# Varying a minibinder against a HAD domain-containing protein

The target is a HAD domain-containing protein from Burkholderiaceae.

Target sequence: MLLFLDFDGVLHPFRERHTRPFCDLPSFEAVIRSAAAASIVVASSQREGRTLAELRAPFTADIAARIVGATPVLPLTSAADLAGSRHREILAYLGTHPAGEWIAVDDDATLYAPGLANLLLCDDGFGPREAARLAGRLAGISE

Starting binder sequence: NEDLIRSLQKFAILQLDKLAEKLKEGKEEALELREKASYAKDPEEFLRLYEEAADFIEEMERRQ

Folding the sequences together gives this model.
């Protein structure tokens, strides 16, 4: 299973990304640690201009080892192209890295097709509600 | 649509973050101007404040 992970608005609230960077990361890592089969692909805008090693750096070593890549950066030619954009980047990654199942963890539904079942939509951070939903998705897996 | 506008504003704010991180001088002021744009009350105010932040960053880059 591949988990496509946004950072800003997920691993910290969007407006707190500089004052409390990765403040919700321990909650996210606790869920991933319980799910041995999940591999992480970075979908965050932070992947632009950073190496995989740099993207891994905030994570603890056992979770960092599960970060296997980042989605391609696809060009945006107009403001309208922002809608669905992260979803297209995920599909491009899957085109060269086939997976049986995948989930996206993100705070911005505009970046995905409407009503996408594969999207776990976070409410500006990763708290107990997000943790329970992700744990249920990963344990119920394939439901 | 208001959801797309909000998403575009987040995208623009994240670009300012990247530019400000590269500054040798004026980074704190650049981030303060970016923060004012982040709290703009409507899209017109957002654009004005965003352009002020971008202009400041461009000026600081020229000094480097």
């Amino acid at each position: 299973m591949l988990l496509f992970l946004d950072f800003d608005g997920v691993l910290h609230p969007f407006r707190e990304r500089h004052t409390r960077p990765f403040c919700d990361l321990p909650s996210f890592e606790a869920v991933i640690r319980s799910a041995a089969a999940a591999s992480i692909v970075v979908a965050s805008s932070q992947r632009e201009g950073r190496t995989l090693a740099e993207l891994r750096a905030p994570f603890t070593a056992d979770i960092a080892a599960r970060i296997v890549g980042a989605t391609p950066v696809l060009p945006l030619t107009s403001a309208a192209d922002l809608a669905g954009s992260r979803h297209r980047e995920i599909l491009a990654y899957l085109g060269t890295h086939p997976a049986g199942e995948w989930i996206a963890v993100d705070d911005d539904a505009t970046l995905y097709a409407p009503g996408l079942a594969n999207l776990l939509l976070c409410d500006d951070g990763f708290g107990p509600r997000e943790a329970a939903r992700l744990a249920g998705r990963l344990a119920g897996i394939s439901e | 649509n208001e959801d797309l506008i909000r998403s575009l504003q987040k995208f623009a704010i994240l670009q300012l973050d990247k530019l400000a991180e590269k500054l040798k001088e004026g980074k704190e002021e650049a981030l303060e101007l970016r923060e004012k744009a982040s709290y703009a009350k409507d899209p017109e105010e957002f654009l004005r404040l965003y352009e002020e932040a971008a202009d400041f960053i461009e000026e600081m880059e020229r000094r480097q």

All structures and outcomes described here were predicted by computer, and none was measured in a laboratory.

## The start of the first helix

The first variant carried the swap L4->Q, near the beginning of the binder's first helix, where leucine grazed target residues A79, A80, L82, A83 and T110. Computed binding went down, and the starting design remained the parent sequence. The variant could not be placed reliably on the target. This patch is largely nonpolar, so a polar amide may have suited it less well than leucine, light as the original contact was.

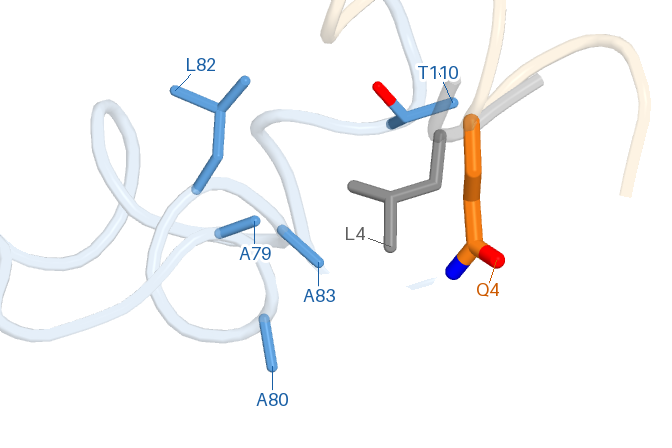
The L4->Q swap beside target A79, A80, L82, A83 and T110, with the old side chain in gray, the new one in orange and target residues in blue. These views use one predicted model apiece and draw its polar contacts as dashes; the text goes by what most predictions agree on, which may be fewer bonds.

## Around target R17, H18 and E48

D17->G + R34->S altered both binder helices. In the first, D17 formed a salt bridge with target R17 and rested against target H18. In the second, R34 hydrogen-bonded to that histidine but also brought its positive charge close to the target arginine.

Computed binding hardly moved, and the parent sequence was retained. G17 made no lasting contact and S34 only brushed the two target residues. Meanwhile, binder L31 settled against target H18, and binder E35 lay against target R15 and hydrogen-bonded to the backbone of H18. These contacts, along with relief from charge repulsion, may have offset what was lost.

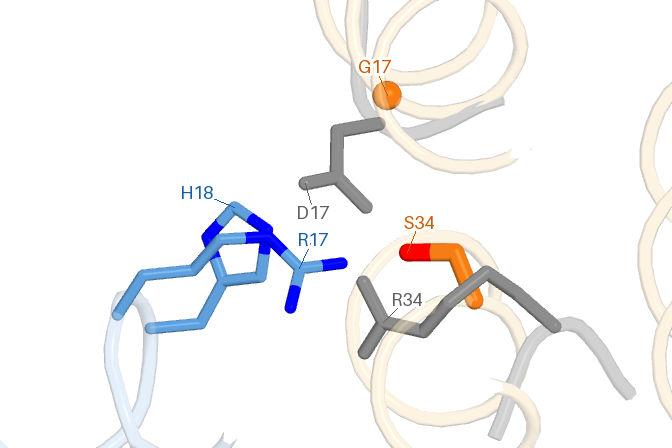
The D17->G + R34->S swaps with target R17 and H18.

K18->Q replaced a first-helix lysine that formed a salt bridge with target E48. The swap was expected to leave affinity about the same and was not carried forward. Glutamine hydrogen-bonded to the backbone of target S45 instead, which suggested that this position could manage without a positive charge.

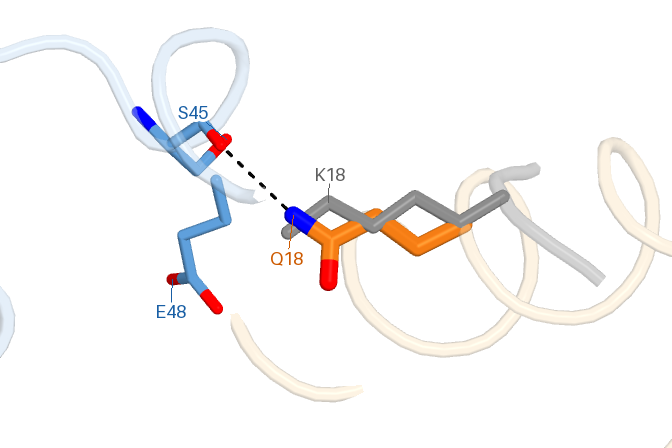
The K18->Q swap with target S45 and E48.

## Facing target D108 and T110

In S7->H + R34->N, the first swap replaced a first-helix serine that hydrogen-bonded to target D108 and sat against T110. The second removed the binder arginine that bonded to target H18. Computed binding fell, with no dependable bound arrangement, and the pair was dropped. Histidine may have been too bulky for the serine's place, although the effect of N34 could not be separated out.

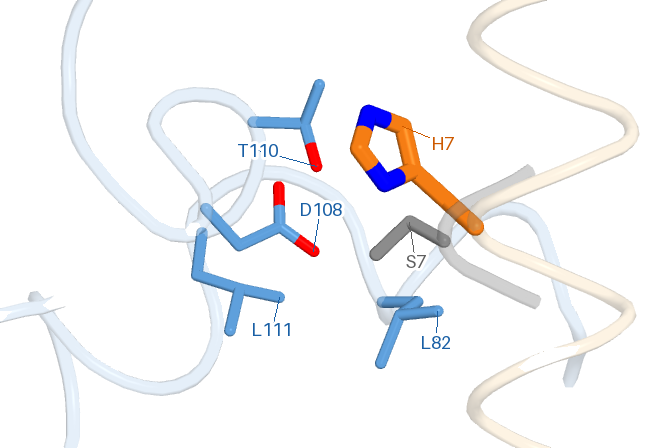
The S7->H swap among target L82, D108, T110 and L111.

S7->V + F11->Y changed the same serine together with the phenylalanine one turn along, which lay against target L76 and L82. This variant was expected to reduce affinity, so the parent sequence stayed. Its position on the target was uncertain. Valine lacks the hydroxyl that bonded to target D108, while tyrosine adds one beside nonpolar leucines, and either change could have been responsible.

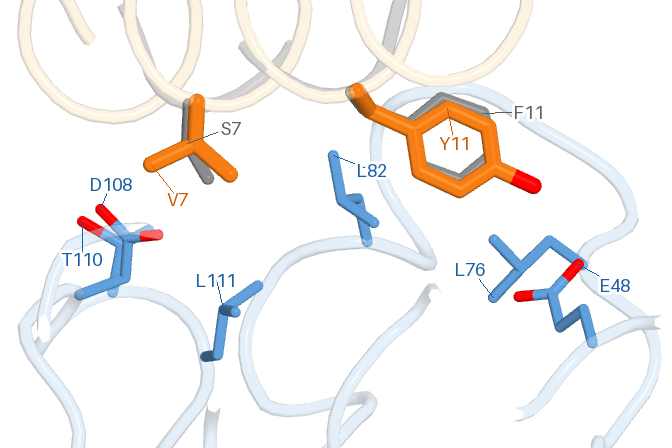
The S7->V + F11->Y swaps with target E48, L76, L82, D108, T110 and L111.

## The middle of the first helix

L14->V shortened a binder leucine that nestled against target F14 and R17. Down went computed binding, and the swap was discarded. No convincing complex emerged. Because valine is also hydrophobic, this single swap suggested that length and shape mattered here as well. Valine's weaker preference for helices may also have contributed.

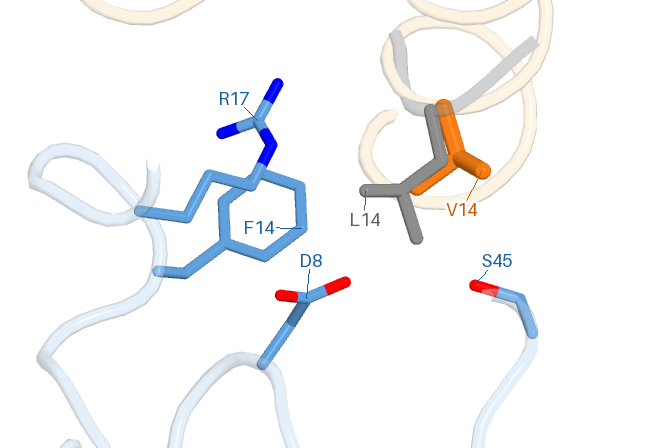
The L14->V swap with target D8, F14, R17 and S45.

D3->S + L14->E placed an acid at that leucine's position and changed a binder aspartate that only skimmed target T110. The pair was expected to reduce affinity and was set aside. The prediction gave no trustworthy placement. Glutamate might in principle pair with target R17, but it would be a poor partner for the ring of target F14 and would lie near the acidic D8. That made it the likelier cause, though neither swap was tested alone.

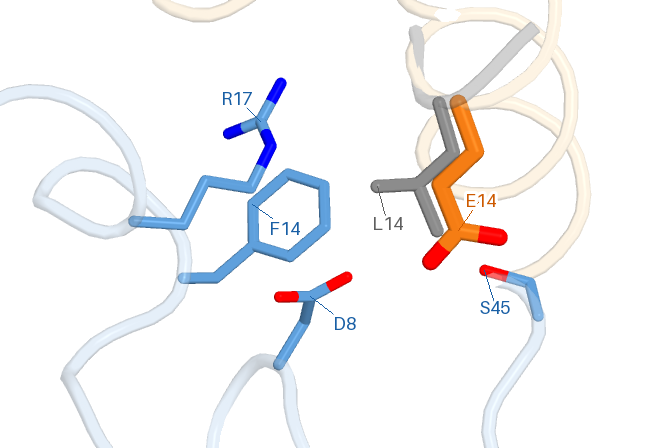
The L14->E swap with target D8, F14, R17 and S45.

L8->Y + L14->K replaced two binder leucines, the first lying against target A79 and L82 and the second against target F14 and R17. Computed binding dropped sharply, leaving the parent sequence in place. The way this variant would dock was unresolved. Lysine may have disrupted nonpolar packing while approaching the like charge of target R17, and the larger tyrosine may have crowded its own site.

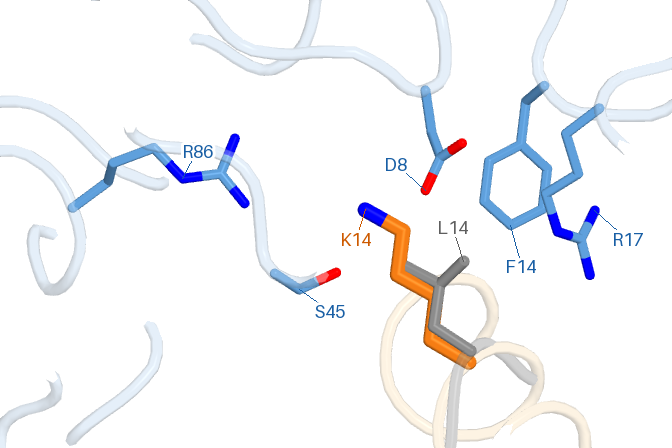
The L14->K swap with target D8, F14, R17, S45 and R86.

F11->H exchanged the binder's phenyl ring against target L76 and L82 for a smaller, more polar ring. Computed binding went up, and this variant became the parent sequence. Histidine still lay against target L82 but no longer against L76, so the contacts did not explain the gain. One possibility was that a compact ring let the helix sit more comfortably.

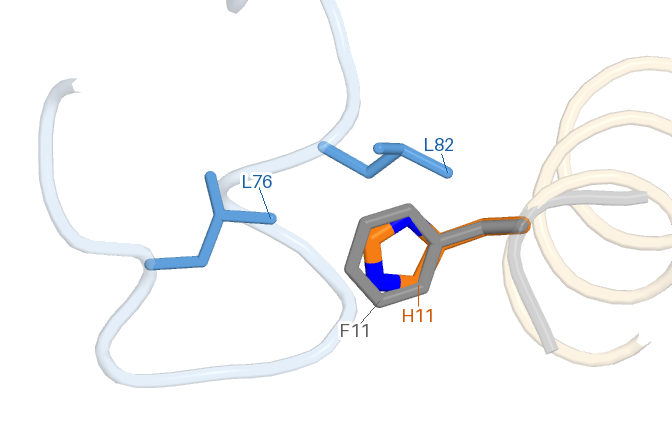
The F11->H swap with target L76 and L82.

## Contacts along both helices

Next came L14->Y + Y39->D. Binder L14 now packed against target D8 and F14, while Y39, in the second helix, leaned on target R15. A large reduction in affinity was expected, and neither swap was kept. No reliable binding geometry was found. Tyrosine may have been too large for the leucine's site. Aspartate offered a charge complementary to target R15, but gave up the broad ring that had lain against it.

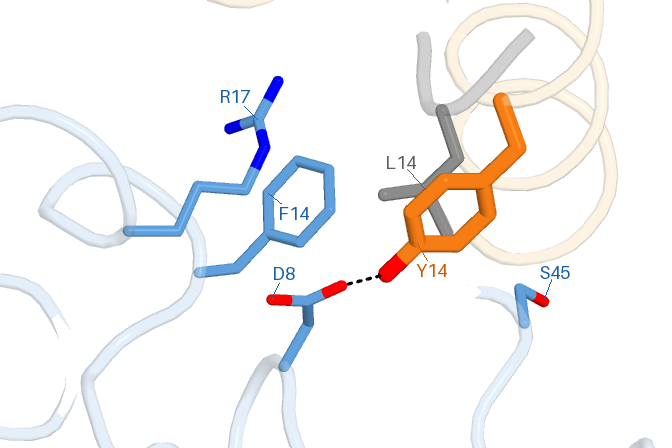
The L14->Y swap with target D8, F14, R17 and S45.

L8->I + K18->L changed two first-helix residues. L8 touched target A79 and L82. K18, in this parent sequence, lay against target S45 and E48, hydrogen-bonding to the backbone of the former and forming a salt bridge with the latter.

The combination was expected to enhance affinity, and both swaps were carried forward. I8 kept the leucine's partners, and L18 rested on target E48. Elsewhere, binder Q15 gained a hydrogen bond to E48, binder L4 packed against target T110, and binder L14 met target R17. A small resettling of the helix may have outweighed the lost salt bridge, but neither swap could be credited alone.

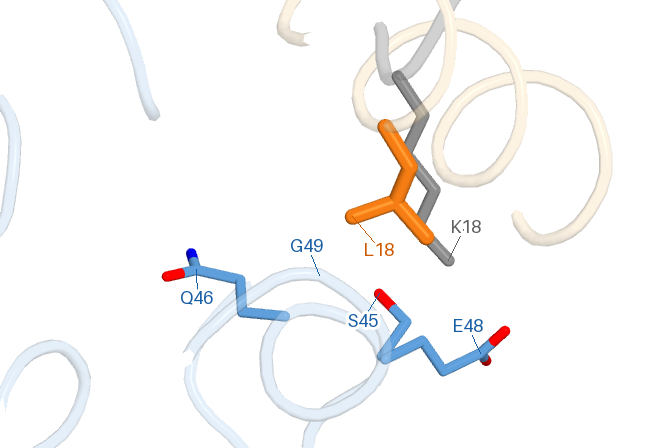
The K18->L swap with target S45, Q46, E48 and G49.

## The second helix and target R15 to H18

L31->I + Y39->F reshaped a binder leucine that had no persistent target contact and removed the hydroxyl from the ring lying against target R15. Computed binding rose, making this the new parent sequence. I31 packed against target H18, and F39 stayed against R15. Isoleucine's branching may have brought it within reach of the histidine, while the tyrosine hydroxyl appeared dispensable. Their separate contributions remained unknown.

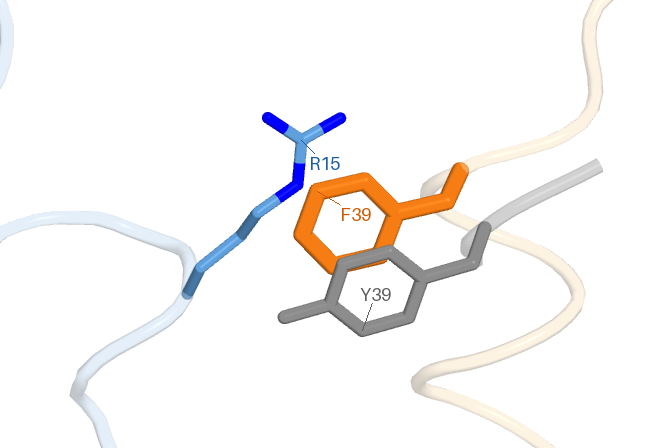
The Y39->F swap with target R15.

I31->K + E35->D put a charge in place of the isoleucine touching target H18 and shortened a binder glutamate that brushed target R15, R17 and H18. The variant was expected to reduce affinity and was not adopted. Neither new side chain held a contact with the target. Binder L14 gained packing against target S45 and binder D17 hydrogen-bonded to target H18, but these apparently did not make up for the second helix's losses.

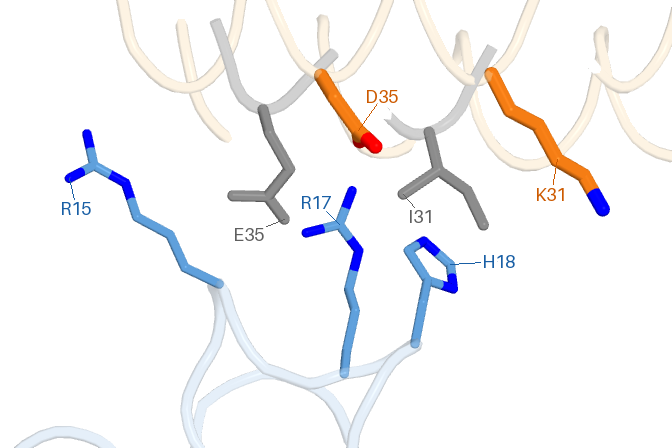
The I31->K + E35->D swaps with target R15, R17 and H18.

L18->I + R34->K made conservative changes to the binder leucine resting on target E48 and the binder arginine bonded to target H18. Computed binding held roughly level, so the parent sequence stood. I18 kept the packing, and K34 retained both the hydrogen bond and the like charge near target R17. Binder E35 also came to lie against target H18. Largely preserved chemistry probably accounted for the similar result.

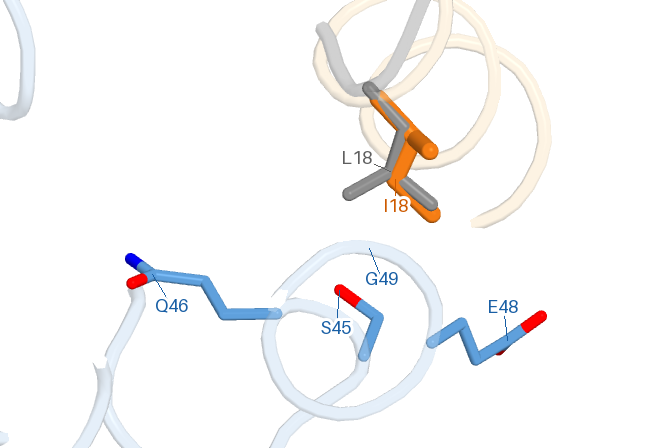
The L18->I swap with target S45, Q46, E48 and G49.

I31->L + F39->K restored the binder's original leucine opposite target H18 and replaced the ring against target R15 with lysine. Computed binding declined, and the variant was abandoned. Both positions lost steady contact, and binder S38 lost its backbone hydrogen bond to target R15, although binder D17 gained a hydrogen bond to target H18. Lysine may have been repelled by R15, while leucine again failed to engage the histidine.

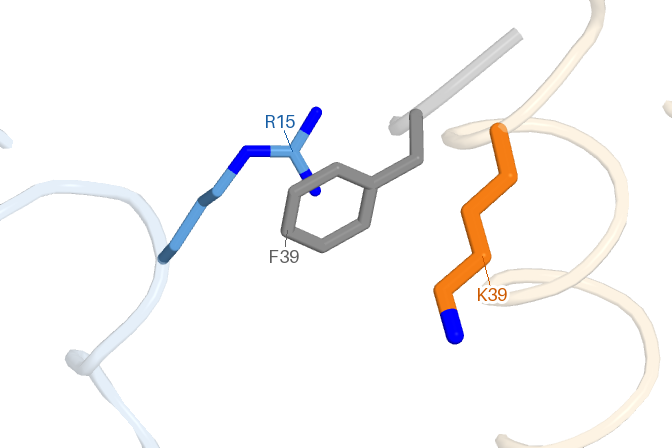
The F39->K swap with target R15.

R6->K + E35->Q changed a first-helix arginine with no regular target partner and neutralized the second-helix glutamate that grazed target R15, R17 and H18. This pair was expected to enhance affinity and entered the parent sequence. K6 remained unengaged, whereas Q35 hydrogen-bonded to the backbone of target R15. Unlike a charged glutamate, glutamine can donate a hydrogen bond, which offered a plausible explanation, though the swap was not isolated.

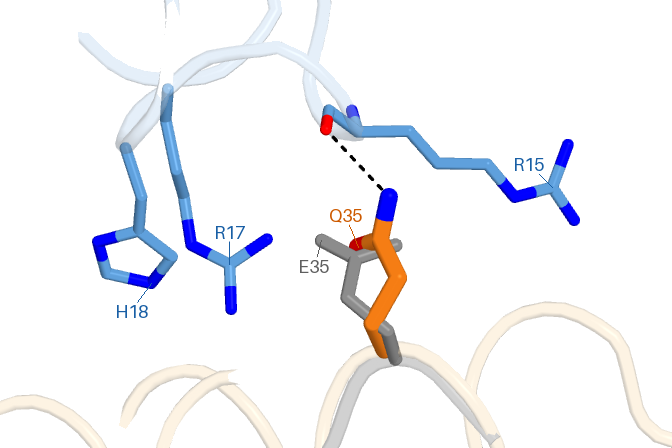
The E35->Q swap with target R15, R17 and H18.

## Around target F14

I13->M + L14->W altered neighbors in the binder's first helix. I13 lay against target F14, and L14 against target D8, F14 and R17. Computed binding went down steeply, and the parent sequence was unchanged. The variant had no credible placement on the target. Tryptophan may have overfilled a site suited to leucine, consistent with the other replacements there, but the flexible methionine could also have played a part.

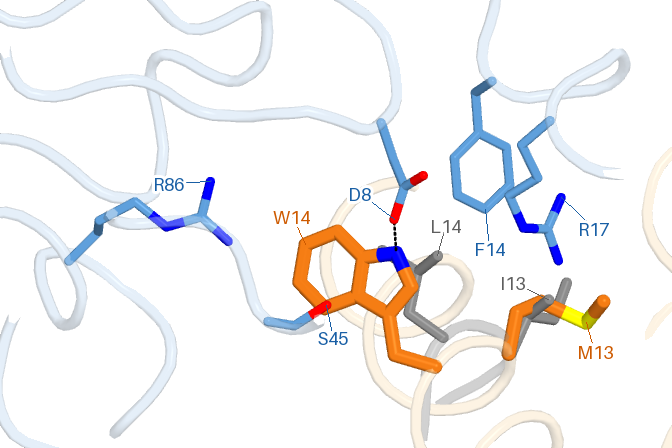
The I13->M + L14->W swaps with target D8, F14, R17, S45 and R86.

## The interface as a whole

The best design overall carried R6->K + L8->I + F11->H + K18->L + L31->I + E35->Q + Y39->F. Its computed binding was far above that of the starting design, and its interface was predicted with confidence.

Final binder sequence: NEDLIKSIQKHAILQLDLLAEKLKEGKEEAIELRQKASFAKDPEEFLRLYEEAADFIEEMERRQ

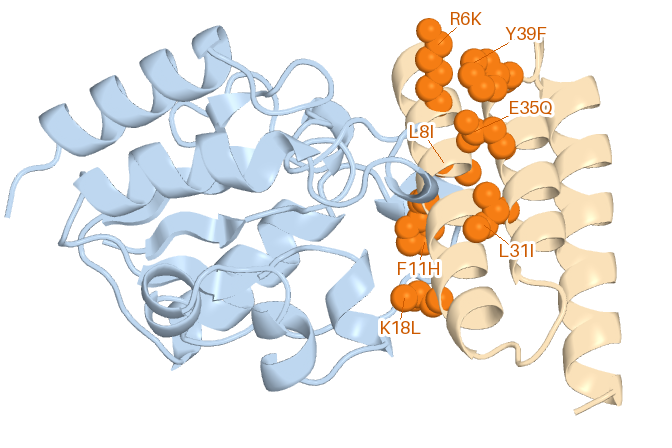
The whole final complex, with the target in pale blue, the binder in pale orange and side chains that differ from the start as orange spheres.

Along the binder's first helix, the predictions favored leucine at 14, against target D8, F14 and R17, with I13 beside it. Every variant with a smaller, charged or aromatic residue at 14 lost computed binding, although only valine was tested alone. Nonpolar L4 and I8 and a compact H11 suited the patch around target A79, L82 and A83, while small, polar S7 bonded to target D108. Near target E48, the favored arrangement was an aliphatic residue at 18 with a hydrogen bond from Q15. Binder K10, D17 and E21 formed salt bridges with target D107, R17 and R50, respectively.

On the second helix, the predictions favored isoleucine at 31 against target H18, an aromatic ring at 39 against target R15, and glutamine at 35, which joined S38 in hydrogen-bonding to R15. They argued against replacing binder L14 or S7, putting a polar amide at 4, or placing charges at 31 and 39, with the caution that most of this evidence came from paired swaps.